Mutations in a minibinder designed against a DUF59 domain-containing protein

The target is a DUF59 domain-containing protein from Chloroflexota.

Target sequence: MTEAITQDNVMQMISQIEHPEIARTLVQLGMIQEVKYNQEEKEAILTLAFPIANIPESVRNYIANDIYQALQTKGVGLKVYLSVMDDQTRAKFMAQSQAYWKL

Starting binder sequence: SKEEIDIENAIFAENPKKYTAKELKKKIEEYEEAIEKAKRENSEEHFILLAFGSRLYRILKRAYEEKERQ

The predicted pose of the binder on its target:
């Protein structure tokens, strides 16, 4: 074992994950909530928030897979829960996504 | 109250080669139906679905077309 992964390392890794279609990170879009790290299990636990309730399962899985792949580079596991954004967070998402949407 | 995503299923969805043509068609149609409904009902939802799913939709369509040629 070379170096132990800390909660701060996990938070930094998550903060750098970009949305596949918008030139913003998932954190900048308000999509990442309630991040916890279980050091003994080497597992991150987070809530992935969406601006609407009826996001298709394949779209939700697509975003969750991006997070999983990023954490897997350091051998960190992932547990993800879903939520729907409140009005303030959704407004932030809409403003950021409209300003930075990739074509 | 919060739904947990099945991460193993999420990883499988990123690998379109593991799906059959029928499975790919079903996923494509689910996305197309959601887009069409949103276009009629809610322009904000329409934009959100495009922003989240446009790249995935293109990947699934390409994979489906490749399987149909075989």
């Amino acid at each position: 074992m070379t170096e132990a992964i800390t909660q701060d390392n996990v938070m930094q890794m998550i903060s750098q994950i970009e949305h596949p279609e918008i030139a913003r990170t998932l954190v900048q879009l308000g999509m990442i909530q309630e991040v916890k790290y279980n050091q003994e299990e080497k597992e991150a636990i987070l809530t992935l928030a969406f601006p609407i309730a009826n996001i298709p399962e394949s779209v939700r899985n697509y975003i969750a897979n991006d997070i999983y792949q990023a954490l897997q580079t350091k051998g960190v596991g992932l547990k993800v829960y879903l939520s729907v954004m409140d009005d303030q967070t959704r407004a932030k998402f809409m403003a950021q996504s409209q300003a930075y949407w990739k074509l | 109250s919060k739904e947990e995503i099945d991460i193993e299923n999420a990883i499988f969805a990123e690998n379109p080669k593991k799906y059959t043509a029928k499975e790919l068609k079903k996923k494509i149609e689910e996305y197309e139906e959601a887009i069409e409904k949103a276009k009629r009902e809610n322009s904000e939802e329409h934009f959100i679905l495009l922003a989240f799913g446009s790249r995935l939709y293109r990947i699934l369509k390409r994979a489906y077309e490749e399987k149909e040629r075989q």

All structures and binding outcomes described here come from computation, and none has been measured.

Mutating the binder's Glu3 to Tyr, in the N-terminal loop, is expected to make little difference. Neither the starting design nor the mutant settles into a reliable position on the target, so there are no contacts to compare. The starting sequence remains the working design.

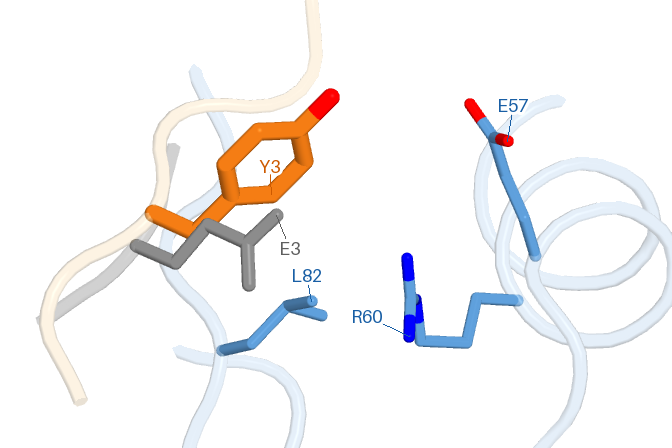
Glu3 to Tyr with target Glu57, Arg60 and Leu82, showing the old side chain in gray, the new one in orange and target residues in blue. The close-ups each come from a single predicted structure, whose polar contacts are dashed; the text counts only contacts that most of the models share.

Glu4 to Gln, in the same loop, is expected to help. The binder now takes up a defined position, with Gln4 against the target's strand residues Lys79 and Tyr81. Why a neutral amide should outdo a carboxylate beside a lysine is unclear. This mutant becomes the working design.

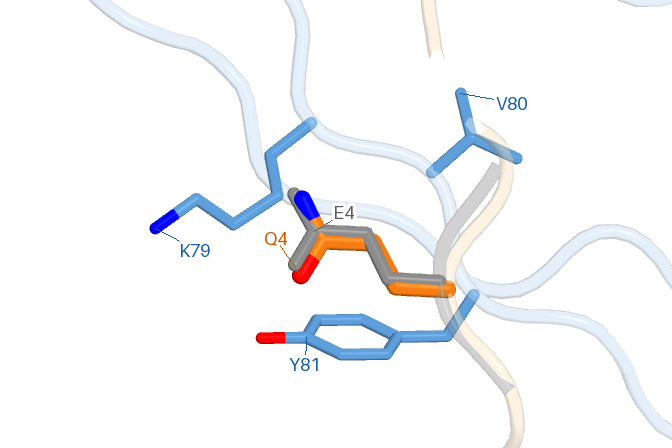
Glu4 to Gln with target Lys79, Val80 and Tyr81.

Changing Lys2 to Ile is expected to hurt. Lys2 hydrogen-bonds to the target's Thr47 and lies against Tyr81, whereas the mutant cannot be placed reliably. Isoleucine has no side-chain donor, so the lost hydrogen bond may be responsible. Lys2 stays.

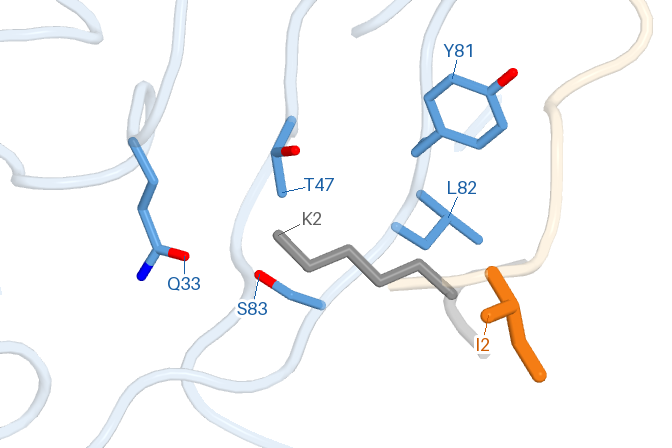
Lys2 to Ile with target Thr47, Tyr81 and Ser83.

Glu45 to Ile and Leu50 to Gln, made together in helix 3, are expected to hurt. In the working design, Glu45 touches the target's Ile52 and Leu50 rests on its Trp101; the mutant's placement is uncertain. A polar amide may suit the tryptophan ring less well than leucine does, but this mutant cannot separate the two mutations. Neither is kept.

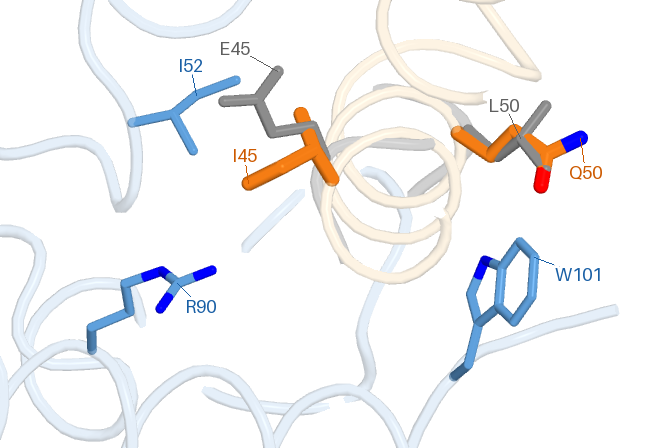
Glu45 to Ile and Leu50 to Gln with target Ile52, Arg90 and Trp101.

Ser54 to Pro, also in helix 3, is expected to hurt binding. The serine only grazes the target's Glu21 and Trp101, yet the mutant loses its defined position. Proline lacks a backbone NH and restricts the main chain, so the cause may lie in the backbone. Serine is retained.

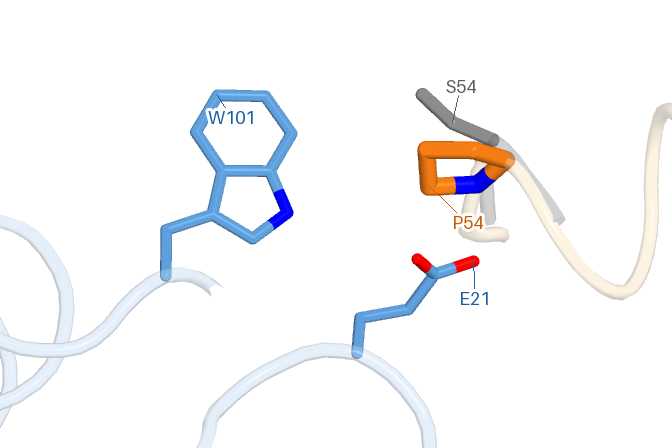
Ser54 to Pro, laid onto the earlier design's pose, with target Glu21 and Trp101.

Replacing Phe52 with Ile in helix 3 is expected to help greatly. The phenylalanine reaches the target's His19, Met31, Phe50, Pro51, Val59, Ile63 and Phe93, while the isoleucine sits against Phe50, Ile55, Val59 and Phe93. The binder's Ile48 also gains the target's Phe93 and its Arg55 gains Pro20, although its Leu49 leaves Pro56. A smaller aliphatic side chain may let the helix seat better in this hydrophobic pocket. The mutation joins the working design.

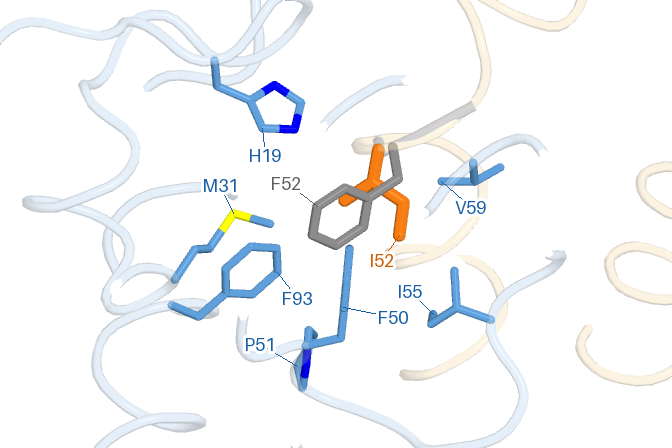
Phe52 to Ile with target Phe50, Ile55, Val59 and Phe93.

Ile11 to Leu in helix 1, combined with Ile52 to Met, is expected to neither help nor hurt. Ile11 brushes the target's Asn65, whereas Leu11 meets Tyr68. Met52 keeps the target's Phe50 and Phe93 but trades Ile55 and Val59 for Met31 and Pro51. The pocket seems to accept another non-aromatic hydrophobic residue, unless the two mutations offset each other. Both are set aside.

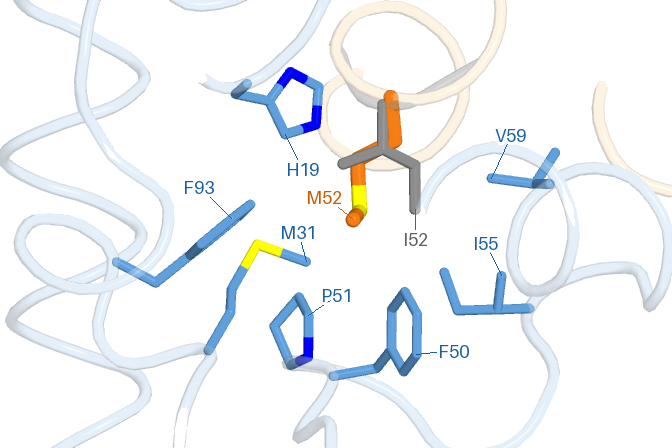
Ile52 to Met with target Met31, Phe50, Pro51 and Phe93.

Reverting Gln4 to Glu is expected to leave binding much as it is. Both residues lie on the target's Tyr81, and the glutamate also reaches Lys79, while the binder's Asn9 gains a hydrogen bond to the target's Glu57. Glutamine's earlier advantage is not apparent now that the binder has Ile52. The working design keeps Gln4.

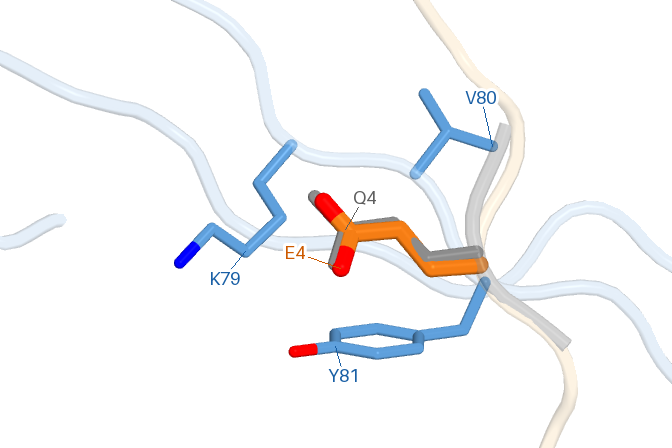
Gln4 to Glu with target Lys79, Val80 and Tyr81.

With Ile48 to Val in helix 3, no real change is expected. Valine covers the same target residues as isoleucine, namely Pro51, Ile52, Phe93 and Met94, so the extra carbon appears dispensable on this hydrophobic patch. The mutation is not adopted.

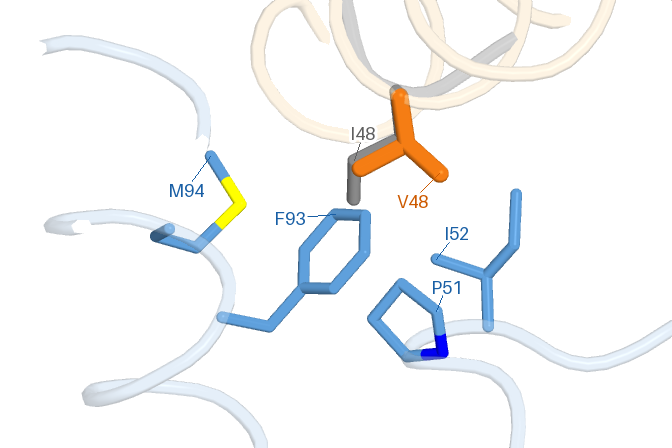
Ile48 to Val with target Pro51, Ile52, Phe93 and Met94.

Ala10 to Phe, in helix 1, is expected to be about neutral. Alanine touches the target's Asn61, and the ring extends to Ala64, Asn65, Tyr68, Leu78 and Val80 as well. However, the binder's Ile5 loses the target's Ala64, and its Ile7 loses Leu78 and Val80. The ring may simply take over surface that its neighbors already covered. Ala10 remains.

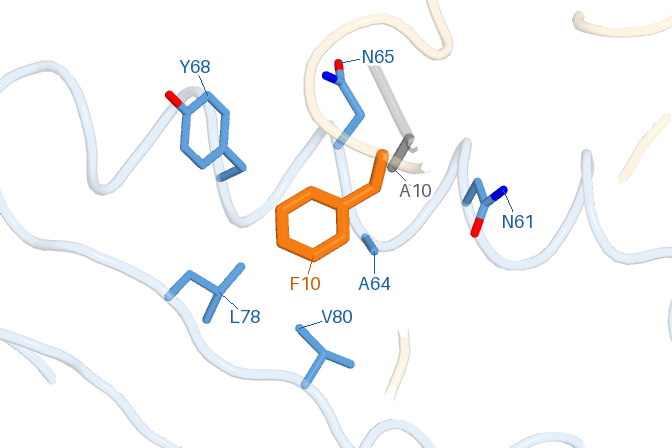
Ala10 to Phe with target Asn61, Ala64, Asn65, Tyr68, Leu78 and Val80.

Lys2 to Ala together with Phe47 to Met, in helix 3, is expected to hurt badly. Ala2 keeps the target's Tyr81 but loses lysine's salt bridge with Glu34 and hydrogen bond to Thr47. Phe47 lies against the target's Met94, Ser97, Gln98 and Trp101, whereas Met47 finds no lasting partner. Either loss could contribute, and both mutations are dropped.

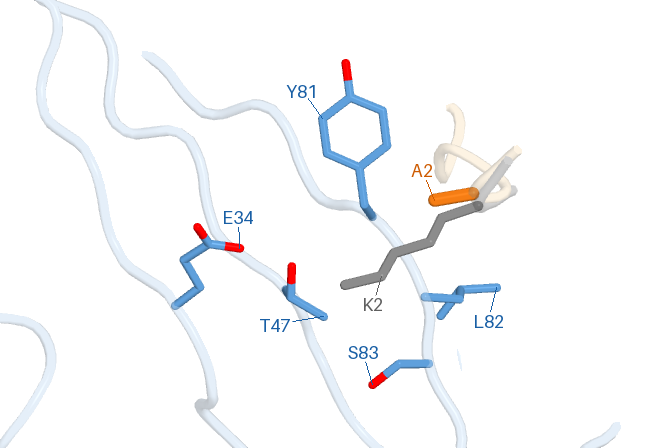
Lys2 to Ala with target Glu34, Thr47 and Tyr81.

Phe47 to Met alone is also expected to hurt severely. Methionine again fails to hold the target's Met94, Ser97, Gln98 and Trp101, and the binder's Glu44 and Ile48 lose Met94 and Phe93, respectively. A flat, rigid ring probably braces helix 3 against this end of the target in a way that a flexible chain cannot. This mutation could account for the double mutant's decline, leaving the cost of Ala2 unknown. Phe47 is retained.

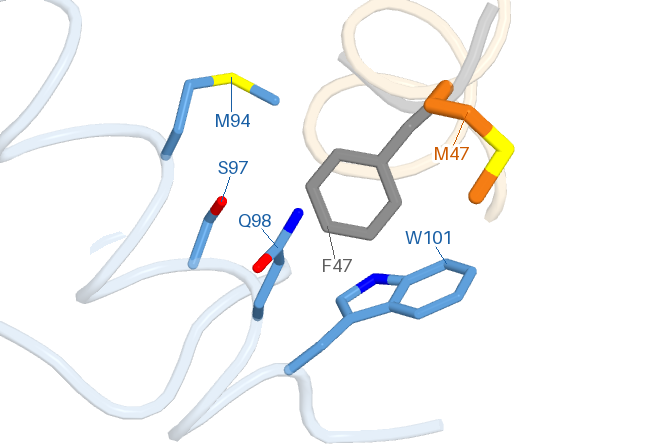
Phe47 to Met with target Met94, Ser97, Gln98 and Trp101.

In helix 2, Lys27 to Leu is expected to help. Lysine only skims the target's Ser58, while leucine settles against Glu57 and Ser58. The binder's Glu30 also gains contact with the target's Pro56 and a hydrogen bond to the Glu57 backbone, despite their like charges. Closer seating of helix 2 may outweigh losses elsewhere, including a hydrogen bond from the binder's Arg55 to the target's Tyr62. Leu27 enters the working design.

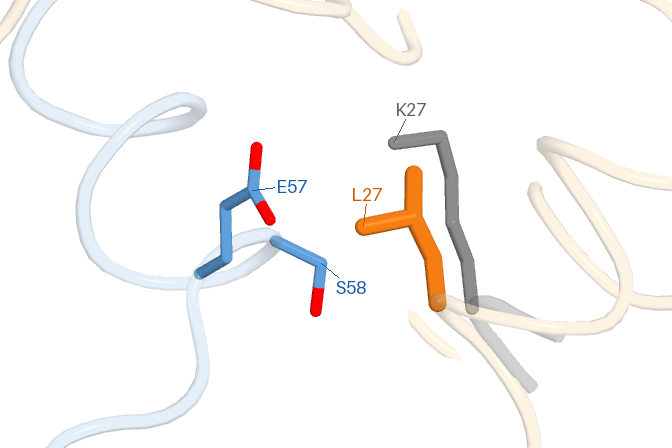
Lys27 to Leu with target Glu57 and Ser58.

Further along helix 2, Ala34 to Glu is expected to hurt. Alanine makes only glancing contact with the target's Pro56, and glutamate presses against it. Proline offers the carboxylate no polar partner, so partly burying the charge may cost more than the contact returns. The mutant is discarded.

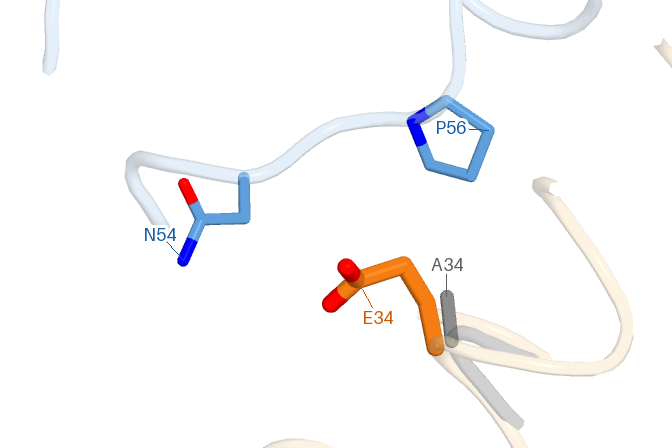
Ala34 to Glu with target Asn54 and Pro56.

Lys26 to Arg, in the same helix, is expected to help. Lysine has no persistent contact with the target, but arginine forms a salt bridge with its Glu57. Since both are positive, the gain probably comes from the reach and hydrogen-bonding geometry of the guanidinium group. Arg26 is carried forward.

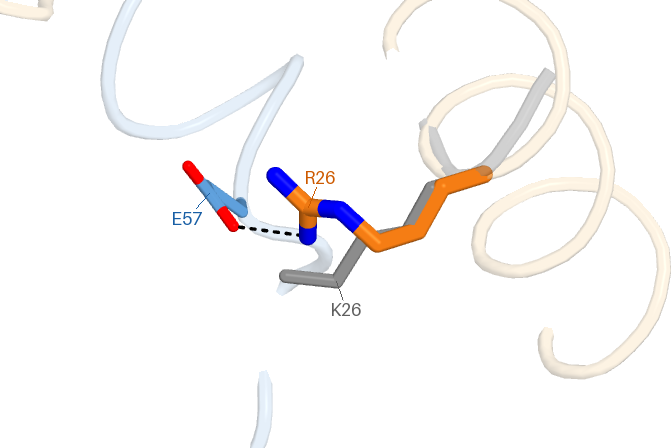
Lys26 to Arg with target Glu57.

Gln4 to Glu, retested on this working design, is expected to have little effect. Here glutamine touches the target's Lys79 and Tyr81, and glutamate only Tyr81. The shared contact with the tyrosine apparently does not depend on charge. The working design is unchanged.

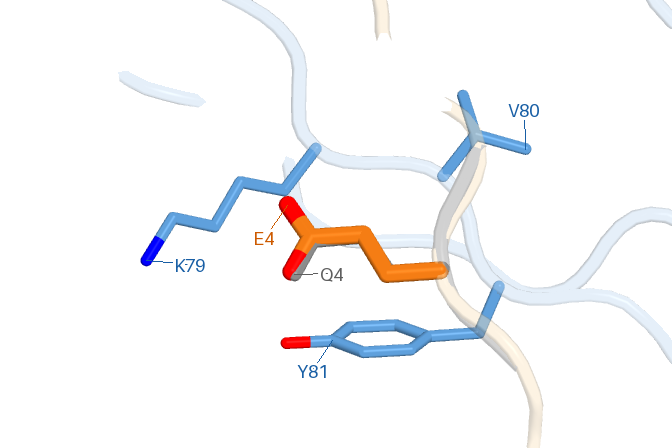
Gln4 to Glu with target Lys79, Val80 and Tyr81.

Pairing Gln4 to Glu with Glu14 to Gly, in helix 1, is expected to help. Glu4 again keeps the target's Tyr81 and loses Lys79. Glu14 has no stable partner, while Gly14 lightly touches the target's Tyr62 and Asn65, and the binder's Ala13 shifts from Tyr62 to Asn61. Because Glu4 alone made little difference, Gly14 is the likelier source of the gain, perhaps by letting helix 1 approach more closely, though it is not tested by itself. Both mutations pass into the working design.

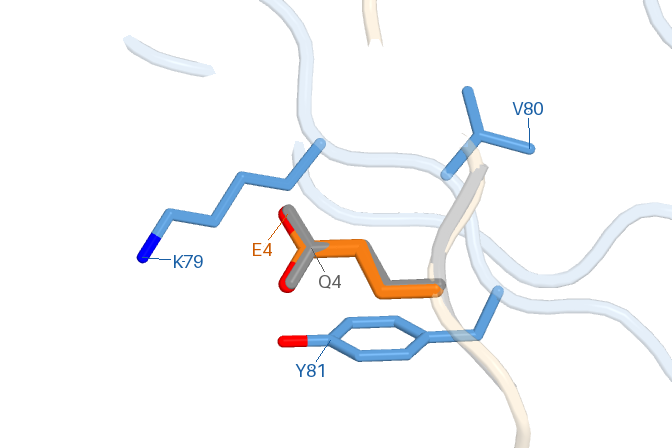
Gln4 to Glu, from the double mutant, with target Lys79, Val80 and Tyr81.

Glu45 to Ile, now on its own, is expected to change little. Either side chain touches the target's Ile52, so a more hydrophobic residue brings no evident benefit. This points to Leu50 to Gln as the harmful half of the earlier pair, although the design has changed since then. Glu45 stays.

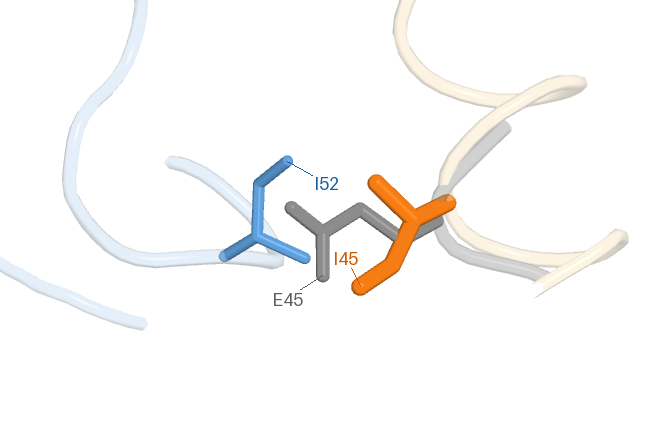
Glu45 to Ile with target Ile52.

The best design overall differs from the start by Glu14 to Gly, Lys26 to Arg, Lys27 to Leu and Phe52 to Ile, with position 4 back at Glu. It is predicted to bind far better than the starting design, and its interface is modelled with confidence.

Final binder sequence: SKEEIDIENAIFAGNPKKYTAKELKRLIEEYEEAIEKAKRENSEEHFILLAIGSRLYRILKRAYEEKERQ

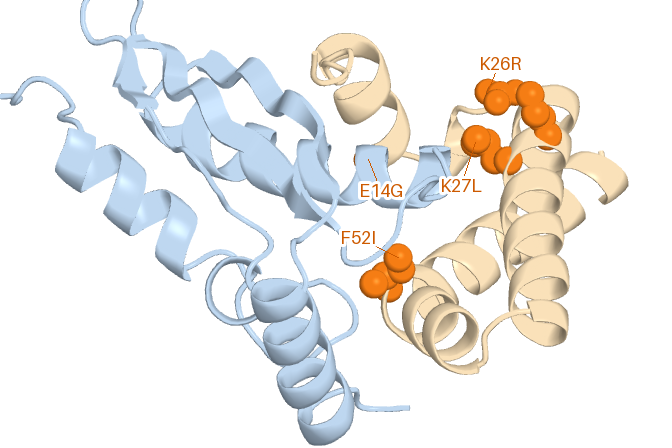
The whole final complex, with the target in pale blue, the binder in pale orange and side chains that differ from the start as orange spheres.

The predictions favor a binder whose helix 3 carries a hydrophobic core of contacts. Position 47 needs its aromatic ring against the target's Met94, Ser97, Gln98 and Trp101. Position 52 prefers Ile, or possibly Met, to Phe in the pocket by the target's Val59 and Phe93. Position 48 accepts Ile or Val, and Leu50 is probably worth keeping on the target's Trp101. The backbone of binder residues 53 to 56 hydrogen-bonds to the target's Glu21, which argues for keeping proline out of this stretch.

Around that core, the predictions favor Arg26 and Leu27 facing the target's Glu57 and Ser58, and probably a minimal residue at position 14. The N-terminal loop pairs through backbone hydrogen bonds with the target's Val80 and Leu82, and Lys2 supplies polar contacts to the target's Glu34 and Thr47. Ile at position 2, Met at 47 and Glu at 34 are best avoided, while extra bulk at position 10 or a hydrophobic residue at 45 brings no predicted gain.